Design review: a nanobody against an Anaerolineae glyoxalase

The target was a glyoxalase from an Anaerolineae bacterium, possibly a single domain of the protein.

Target sequence: MFISGVHHIQLTAPPGCEPDARAFYIGLLGLDEIPKPRSLQDRGGVWFRTGNCDLHISPRENDTPPGTNWHVALRVKNAEALRRKLQEAGARIDPAPEIPGWKRFFGYDPFGNKLEFLEIA

Starting nanobody: QVQLAETGGGLVQPGGARTLSCAASESLIFFYKVGWYRQAPGKPRELVAEIKRADRTKYGDSLKGRFTISRDNAANTVNLQMNNLAPEDTALYYCNAVRSFRGGEEDYWGQGTQVTVSS

Backbone model:
Amino acid sequence: MFISGVHHIQLTAPPGCEPDARAFYIGLLGLDEIPKPRSLQDRGGVWFRTGNCDLHISPRENDTPPGTNWHVALRVKNAEALRRKLQEAGARIDPAPEIPGWKRFFGYDPFGNKLEFLEIA
Amino acid sequence: QVQLAETGGGLVQPGGARTLSCAASESLIFFYKVGWYRQAPGKPRELVAEIKRADRTKYGDSLKGRFTISRDNAANTVNLQMNNLAPEDTALYYCNAVRSFRGGEEDYWGQGTQVTVSS
């Protein structure tokens, strides 16, 4: 078949976002940064590994937050521990509607991108 | 909740310099905008300097060049370097932080630190 999977997800942020992106995605979420291809070094931004799919934070002029329900969902090994860590750091946390067997919540990165964090037993 | 604590105020001679610092109780990366305002007696509060994500700055009229705002995410502080101070710079200086979310903004303010330029 033609589609074999999702390769990466791109989120946007204001130009110069890289320090704040690293503070959140590395410092709070514990992701690893991955190098950008040499051909893209001049474009800004920072890339992270999330397992089998990469996450790109890409700078854009006049960046605005996405619409109300657009979000990326990330698998988490201990959702409650991450929720507390993010809340203590000052991240906005929203509850998520119950799905049996799932521990989940919504959070926002420094740029207003909505993220779902979920742990499935 | 969010607490902002200003330091660095005091008495300064004309032509002098001073750095104000604002310490935040939560990580600065979650504030859309942080900055400094000032209010002299009998005058409205006015913008001195603000800094947004990506270090995008804005200054009050005629202050650019004399005043420089910066932030230090590791120290969790917002700093205002003030040079060539004059008596008209005498005011109570307030730290401000703004958190943005869907449908609105939340403003947080410090108690202020007094800067007095004497002759």
């Amino acid at each position: 078949m033609f589609i074999s999977g999702v390769h990466h997800i791109q989120l946007t942020a204001p130009p110069g976002c890289e320090p704040d992106a690293r503070a959140f995605y590395i410092g709070l979420l514990g992701l690893d940064e991955i190098p950008k291809p040499r051909s893209l070094q001049d474009r800004g931004g920072v890339w992270f590994r999330t397992g089998n799919c990469d996450l790109h934070i890409s700078p854009r002029e006049n960046d605005t937050p996405p619409g109300t329900n657009w979000h990326v969902a990330l698998r988490v090994k201990n959702a409650e521990a991450l929720r507390r860590k993010l809340q203590e750091a000052g991240a906005r946390i929203d509850p998520a509607p119950e799905i049996p067997g799932w521990k989940r919540f919504f959070g926002y990165d420094p740029f207003g991108n909505k993220l779902e964090f979920l742990e499935i037993a | 909740q969010v607490q902002l604590a200003e330091t660095g105020g005091g008495l300064v001679q004309p032509g002098g310099a001073r750095t104000l610092s604002c310490a935040a109780s939560e990580s600065l990366i979650f504030f859309y905008k942080v900055g400094w305002y000032r209010q002299a007696p009998g005058k409205p509060r006015e913008l001195v300097a603000e800094i947004k994500r990506a270090d995008r700055t804005k200054y009050g009229d005629s202050l650019k060049g004399r005043f420089t705002i910066s932030r230090d995410n590791a120290a969790n502080t917002v700093n205002l370097q003030m040079n060539n101070l004059a008596p008209e710079d005498t005011a109570l200086y307030y730290c401000n932080a703004v958190r943005s979310f869907r449908g609105g903004e939340e403003d947080y303010w410090g108690q202020g630190t007094q800067v007095t330029v004497s002759s």

The site spanned helical target residues (including Asp20, Phe24 and Ala89), loops (including Pro14, Asp63, Arg92 and Pro110) and the strand residues Tyr108 and Gly112. Numbering is sequential along each chain, without an antibody scheme. All structures and binding effects here were computed, not measured.

Candidate 1. With the starting design as the baseline, R53Y lowered predicted affinity. Neither version of this CDR2 position gave a reliable pose, so contacts could not explain the result.

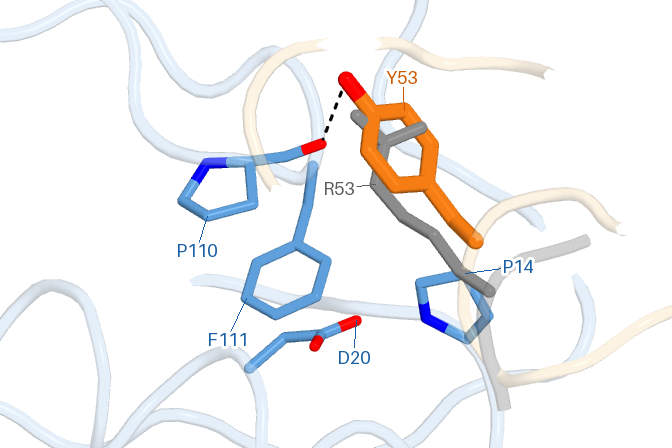
R53Y near target Pro14, Asp20, Pro110 and Phe111, with the old side chain gray, the new one orange and target residues blue. Throughout, dashed lines are the polar contacts of just the one model drawn; a bond that most other predictions lack is treated as absent in the text.

Candidate 2. On the matter of I29R/A54S, in CDR1 and CDR2, modelled binding suffered. The binder's placement remained uncertain, and neither swap could be singled out. The starting design stayed the running best.

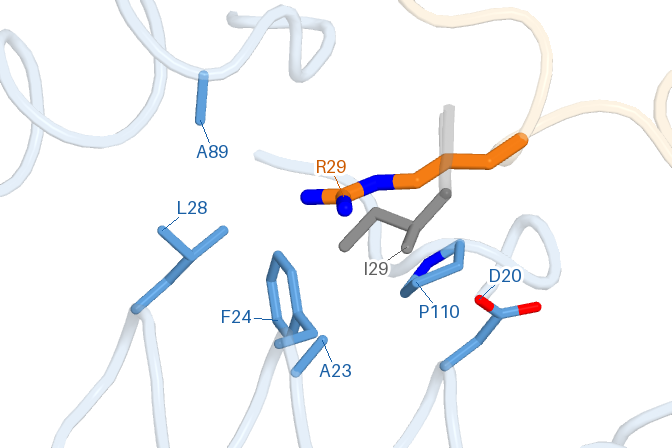
I29R near target Ala23, Phe24 and Pro110.

Candidate 3. The summary for A54G/F101Y was a predicted improvement, and both swaps were carried forward. A pose emerged, with the binder's Gly54 grazing target Pro14 through Cys17 and Asp20, while Tyr101 in CDR3 made no lasting contact. Glycine may have let CDR2 settle closer, but its effect was not isolated.

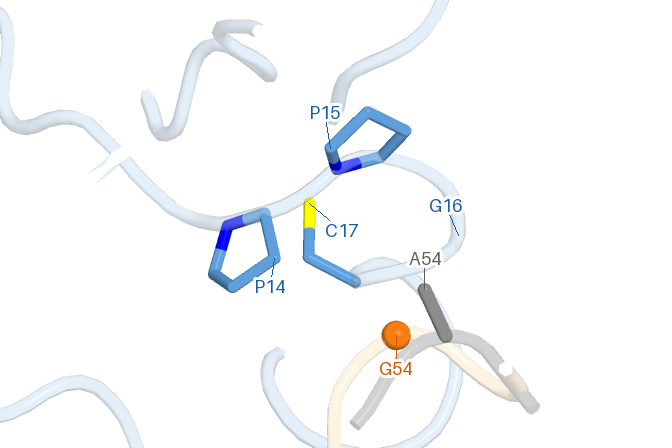
A54G near target Pro14, Pro15, Gly16 and Cys17.

Candidate 4. Modelling D55R suggested that it impaired binding, and it was dropped. Asp55 in CDR2 had only brushed target Gly16 and Pro19, yet with arginine the pose became unreliable. Such light contacts did not explain the loss.

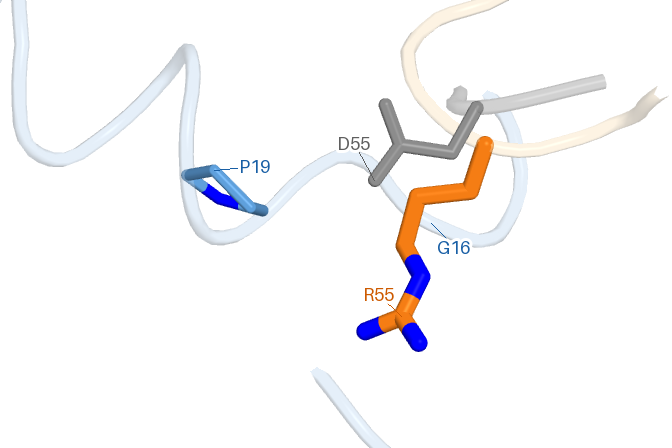
D55R near target Gly16 and Pro19.

Candidate 5. Against the running best, E26K raised predicted affinity and was kept. Glu26 in CDR1 had skimmed target Glu88, Ala89 and Gly90. Lysine hydrogen-bonded to the Glu88 backbone and rested against Ala89 and Gly90. A positive charge plausibly suited this acidic helix end better than a negative one.

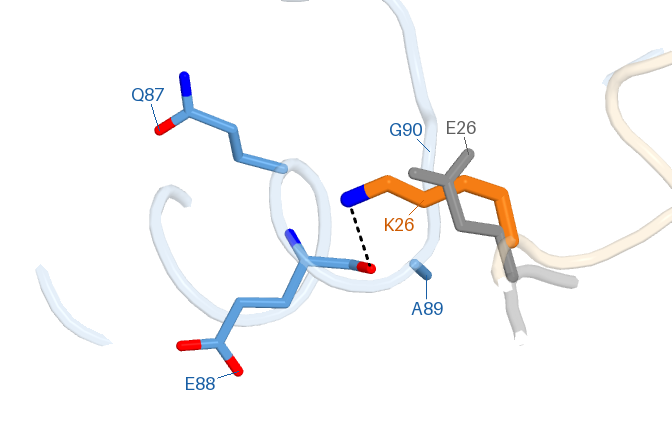
E26K near target Glu88, Ala89 and Gly90.

Candidate 6. When R53Y was tried on the new running best, predicted binding improved, and the swap was kept. Arg53 had lain against target Pro110 and Phe111, hydrogen-bonding to the Pro110 backbone. Tyrosine preserved these contacts and added Pro14 and Asp20, while the binder's Lys52 gained a salt bridge to target Asp63. The contrast with candidate 1 suggested that the ring helped only once the binder had a settled pose.

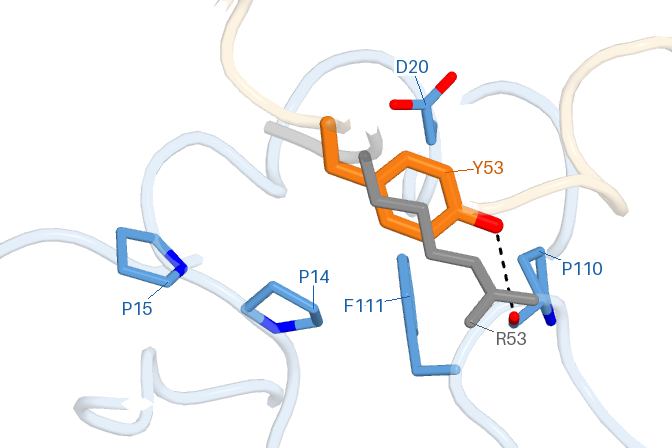
R53Y near target Pro14, Asp20, Pro110 and Phe111.

Candidate 7. R56L/Y101F amounted to a predicted setback. In CDR2, leucine gave up Arg56's salt bridge to target Asp63 and merely grazed Pro15. In CDR3, phenylalanine lost Tyr101's light contact with target Pro65 and Arg92. The binder's Ser27 gained contact with target Ala89, but its Tyr53 lost Asp20 and its Arg102 lost Gly67. The broken salt bridge was a likely cause, though the swaps were not separated.

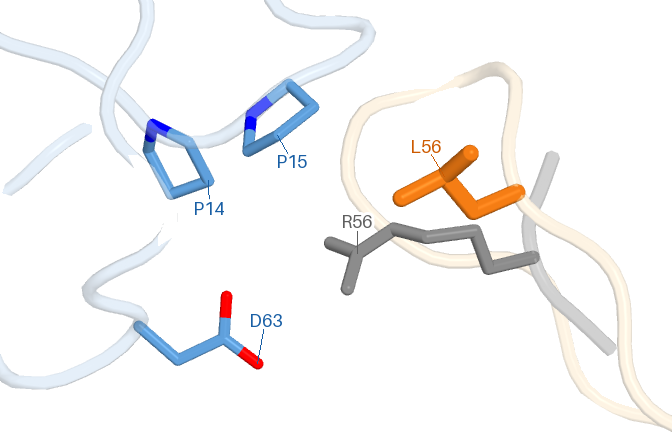
R56L near target Pro14, Pro15 and Asp63.

Candidate 8. In the model, K26E/K52R appeared to impair binding severely, leaving no dependable pose. The binder's Lys26 had held the target's Glu88 backbone, and its Lys52 had paired with Asp63. The first swap reversed the gain of candidate 5, while the second kept the charge but changed its shape, with unknown effect of its own.

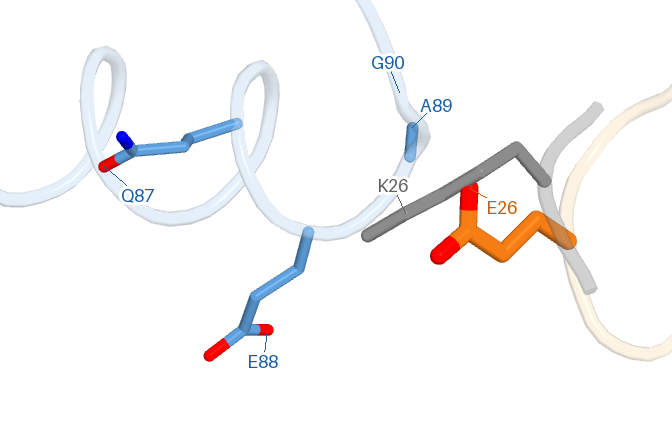
K26E near target Glu88, Ala89 and Gly90.

Candidate 9. Relative to the running best, I29F sharply lowered predicted affinity. Ile29 in CDR1 had nestled against target Asp20, Ala23, Phe24 and Pro110, and with phenylalanine no reliable pose remained. The space probably fitted a compact branched side chain better than a rigid ring.

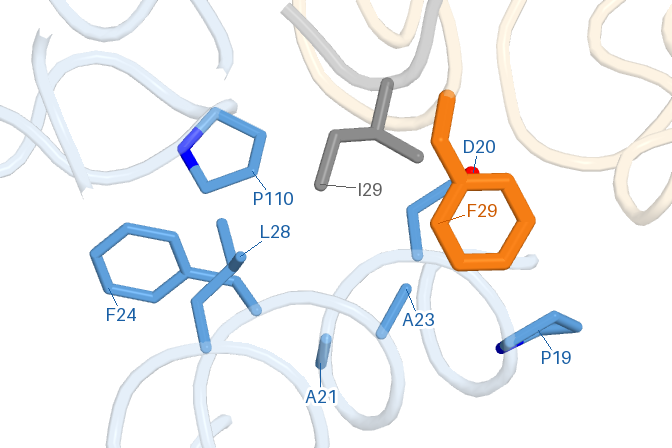
I29F laid onto the earlier design's pose, near target Asp20, Ala23, Phe24 and Pro110.

Candidate 10. With F30L, modelled binding suffered badly. Phe30 in CDR1 had filled a largely nonpolar patch formed by target Phe24, Leu28, Ala89, Gly90, Ala91 and Pro110. Leucine left the pose unresolved, suggesting that hydrophobicity was not enough without the ring's size and flat shape.

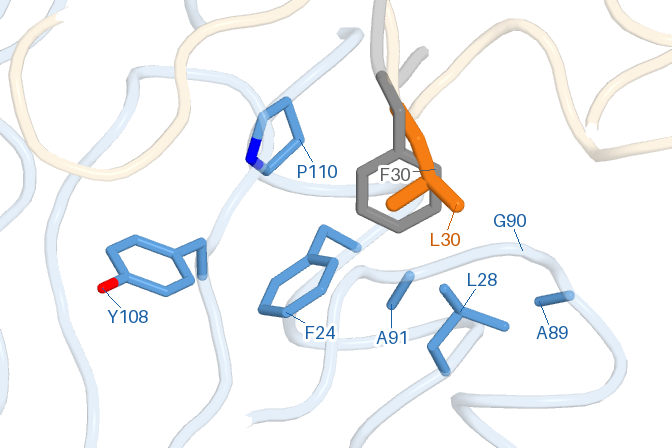
F30L near target Phe24, Leu28, Ala91 and Pro110.

Candidate 11. The summary for Y32A/S100Y was a large predicted improvement, and both swaps were carried forward. Position 32 in CDR1 had no stable target contact before or after. In CDR3, Ser100 had only brushed target Pro65, whereas tyrosine lay against Pro65, Phe111 and Gly112 and hydrogen-bonded to the Asp63 backbone. The binder's Gly54 gained a backbone hydrogen bond with target Gly16 and its Arg56 reached Pro15, although its Arg102 lost Gly67 and its Arg99 came near the like-charged Arg92. The new tyrosine offered the readiest explanation, but neither swap was tested alone.

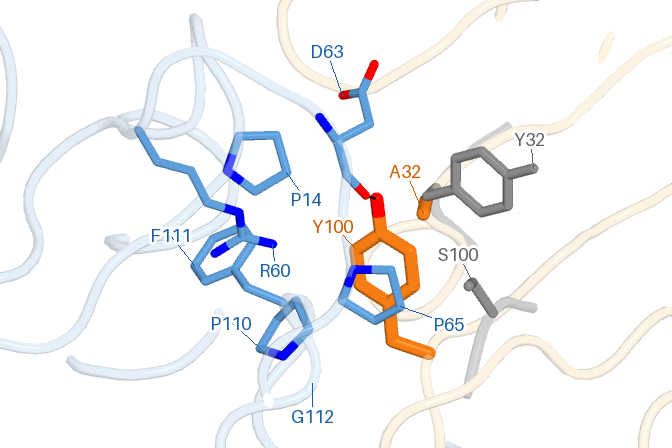
S100Y and Y32A, with target Asp63, Pro65, Phe111 and Gly112.

Candidate 12. Modelling F30R/Y100Q indicated greatly impaired binding, with no trustworthy pose. One swap put a charge into the nonpolar patch around target Phe24, and the other removed the ring lying against target Pro65 and Phe111. Either could have been responsible.

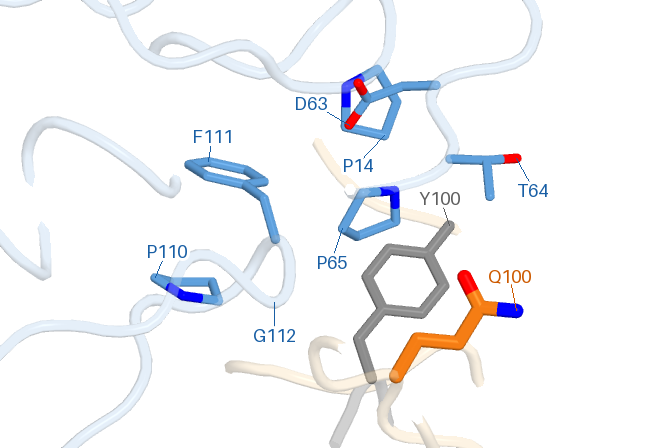
Y100Q near target Asp63, Pro65, Phe111 and Gly112.

Candidate 13. With the running best as the baseline, S27R/F30L lowered predicted affinity steeply, and the pose was again uncertain. Ser27 in CDR1 had shared a backbone hydrogen bond with target Ala89, beside Phe30's patch. Since F30L alone had already been costly, this said little about arginine at 27.

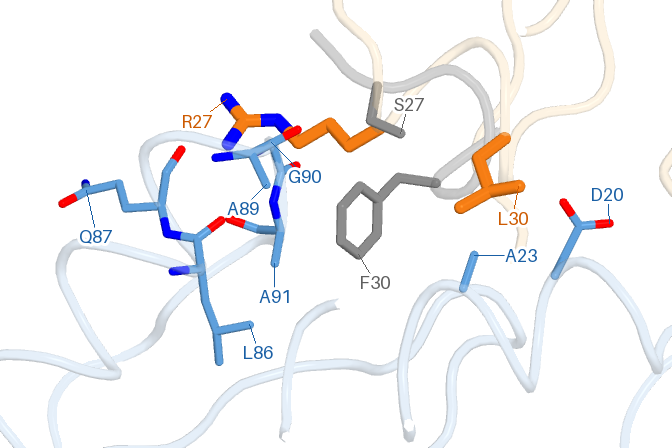
F30L and S27R laid onto the earlier design's pose, near target Asp20, Ala23, Ala89 and Gly90.

Candidate 14. When I29F was tried on this later running best, predicted binding suffered heavily. Ile29 had touched target Ala23, Phe24 and Pro110, but phenylalanine found no stable contact and the binder shifted. Its Phe30 gained target Asp20 and Ala23 and its Ser27 settled against Ala89, while its Lys26 lost Glu88, Ala89 and Gly90. As in candidate 9, the ring seemed not to fit.

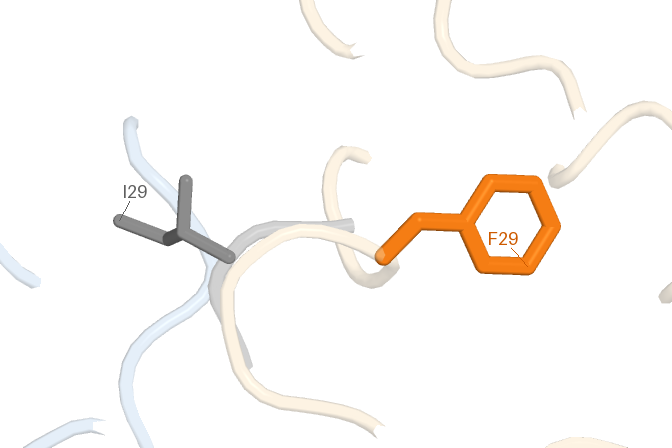
I29F with the old binder laid onto this candidate's pose, where no target residue is close enough to draw.

Candidate 15. R99Q came out as a predicted improvement and was kept. Arg99 in CDR3 had hydrogen-bonded to the target's Gly90 backbone and leaned on Arg92, bringing positive charges together. Glutamine retained both contacts, presumably without the repulsion. The binder's Tyr108 also replaced its Tyr101 as a hydrogen-bond partner of target Arg92.

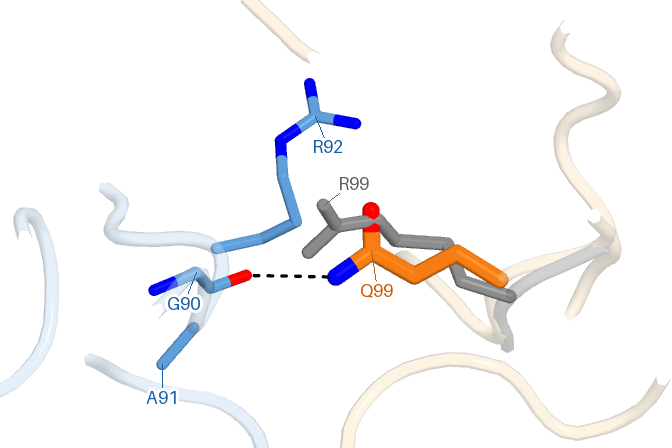
R99Q near target Gly90, Ala91 and Arg92.

Candidate 16. In the model, G103R appeared to impair binding greatly. Gly103 in CDR3 had skimmed target Pro65, Pro66 and Thr68, and arginine just brushed Pro66 and Gly67. The contacts did not explain so large a loss, though the loop may have needed glycine's flexibility.

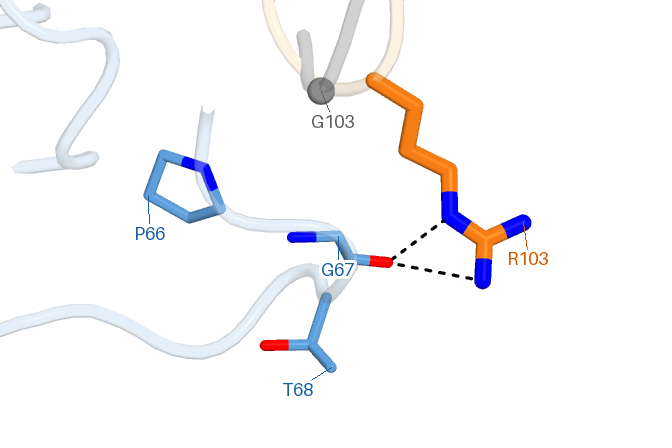
G103R near target Pro66, Gly67 and Thr68.

Candidate 17. Compared with the running best, F30Y/Y108W markedly lowered predicted affinity and left no reliable pose. Tyrosine at 30 brought a hydroxyl to the nonpolar patch, while tryptophan in CDR3 replaced the binder's Tyr108, which had hydrogen-bonded to target Arg92. Both were plausible liabilities, and neither was isolated.

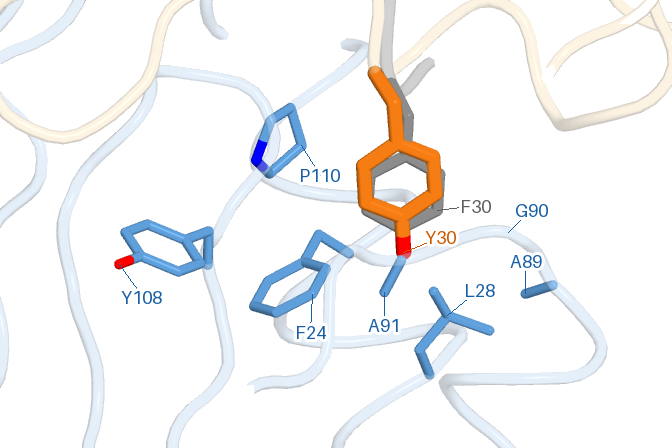
F30Y near target Phe24, Leu28, Ala91 and Pro110.

Candidate 18. On the matter of E106Q, modelled binding suffered greatly. Glu106 in CDR3 had formed a salt bridge with target Arg92, and glutamine made no lasting contact. With side-chain size nearly unchanged, the missing negative charge was the likely cause.

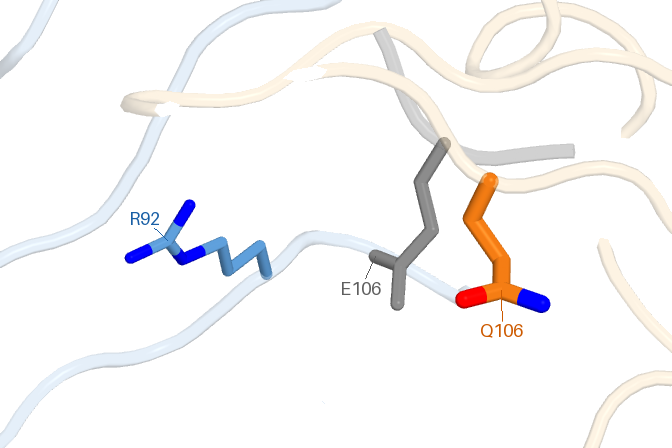
E106Q near target Arg92.

Candidate 15 was the overall best, carrying E26K/Y32A/R53Y/A54G/R99Q/S100Y/F101Y. It had a confidently modelled interface and was predicted to bind far better than the starting design.

Final nanobody: QVQLAETGGGLVQPGGARTLSCAASKSLIFFAKVGWYRQAPGKPRELVAEIKYGDRTKYGDSLKGRFTISRDNAANTVNLQMNNLAPEDTALYYCNAVQYYRGGEEDYWGQGTQVTVSS

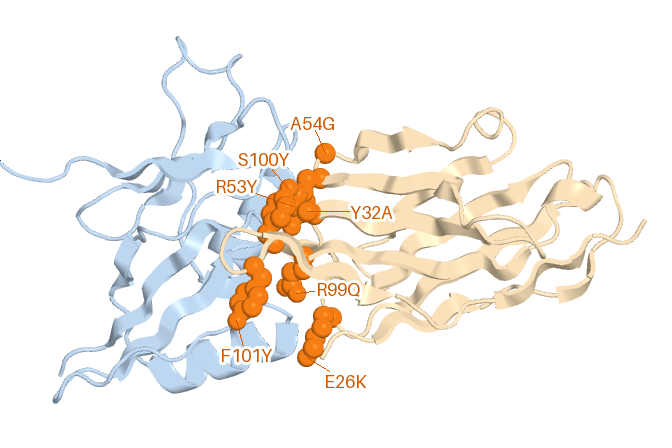
The whole final complex, with the target pale blue, the binder pale orange and side chains that differ from the start as orange spheres.

The predictions favored a nonpolar core in CDR1, with the binder's compact Ile29 and aromatic Phe30 covering the patch around target Phe24 and Pro110. Beside them, they favored lysine at 26, next to the helix end at target Glu88. The best design also set the binder's Tyr53 and Tyr100 against the target's prolines and Phe111, each combining ring contact with a hydrogen bond to the target backbone.

Around that core, the predictions favored complementary charges. The binder's Lys52 and Arg56 paired with target Asp63, its framework Arg71 with Asp20, and its Arg102 with Asp94, which its Tyr101 also hydrogen-bonded. The Arg71 and Arg102 pairs were never tested by a swap. Target Arg92 was best met by the binder's acidic Glu106 and neutral, polar Gln99 and Tyr108.

The changes to avoid, on these predictions, were phenylalanine at binder position 29, leucine at 30, arginine at 55, 99 or 103, and loss of the charge at 106. No candidate that replaced Phe30 kept a reliable pose.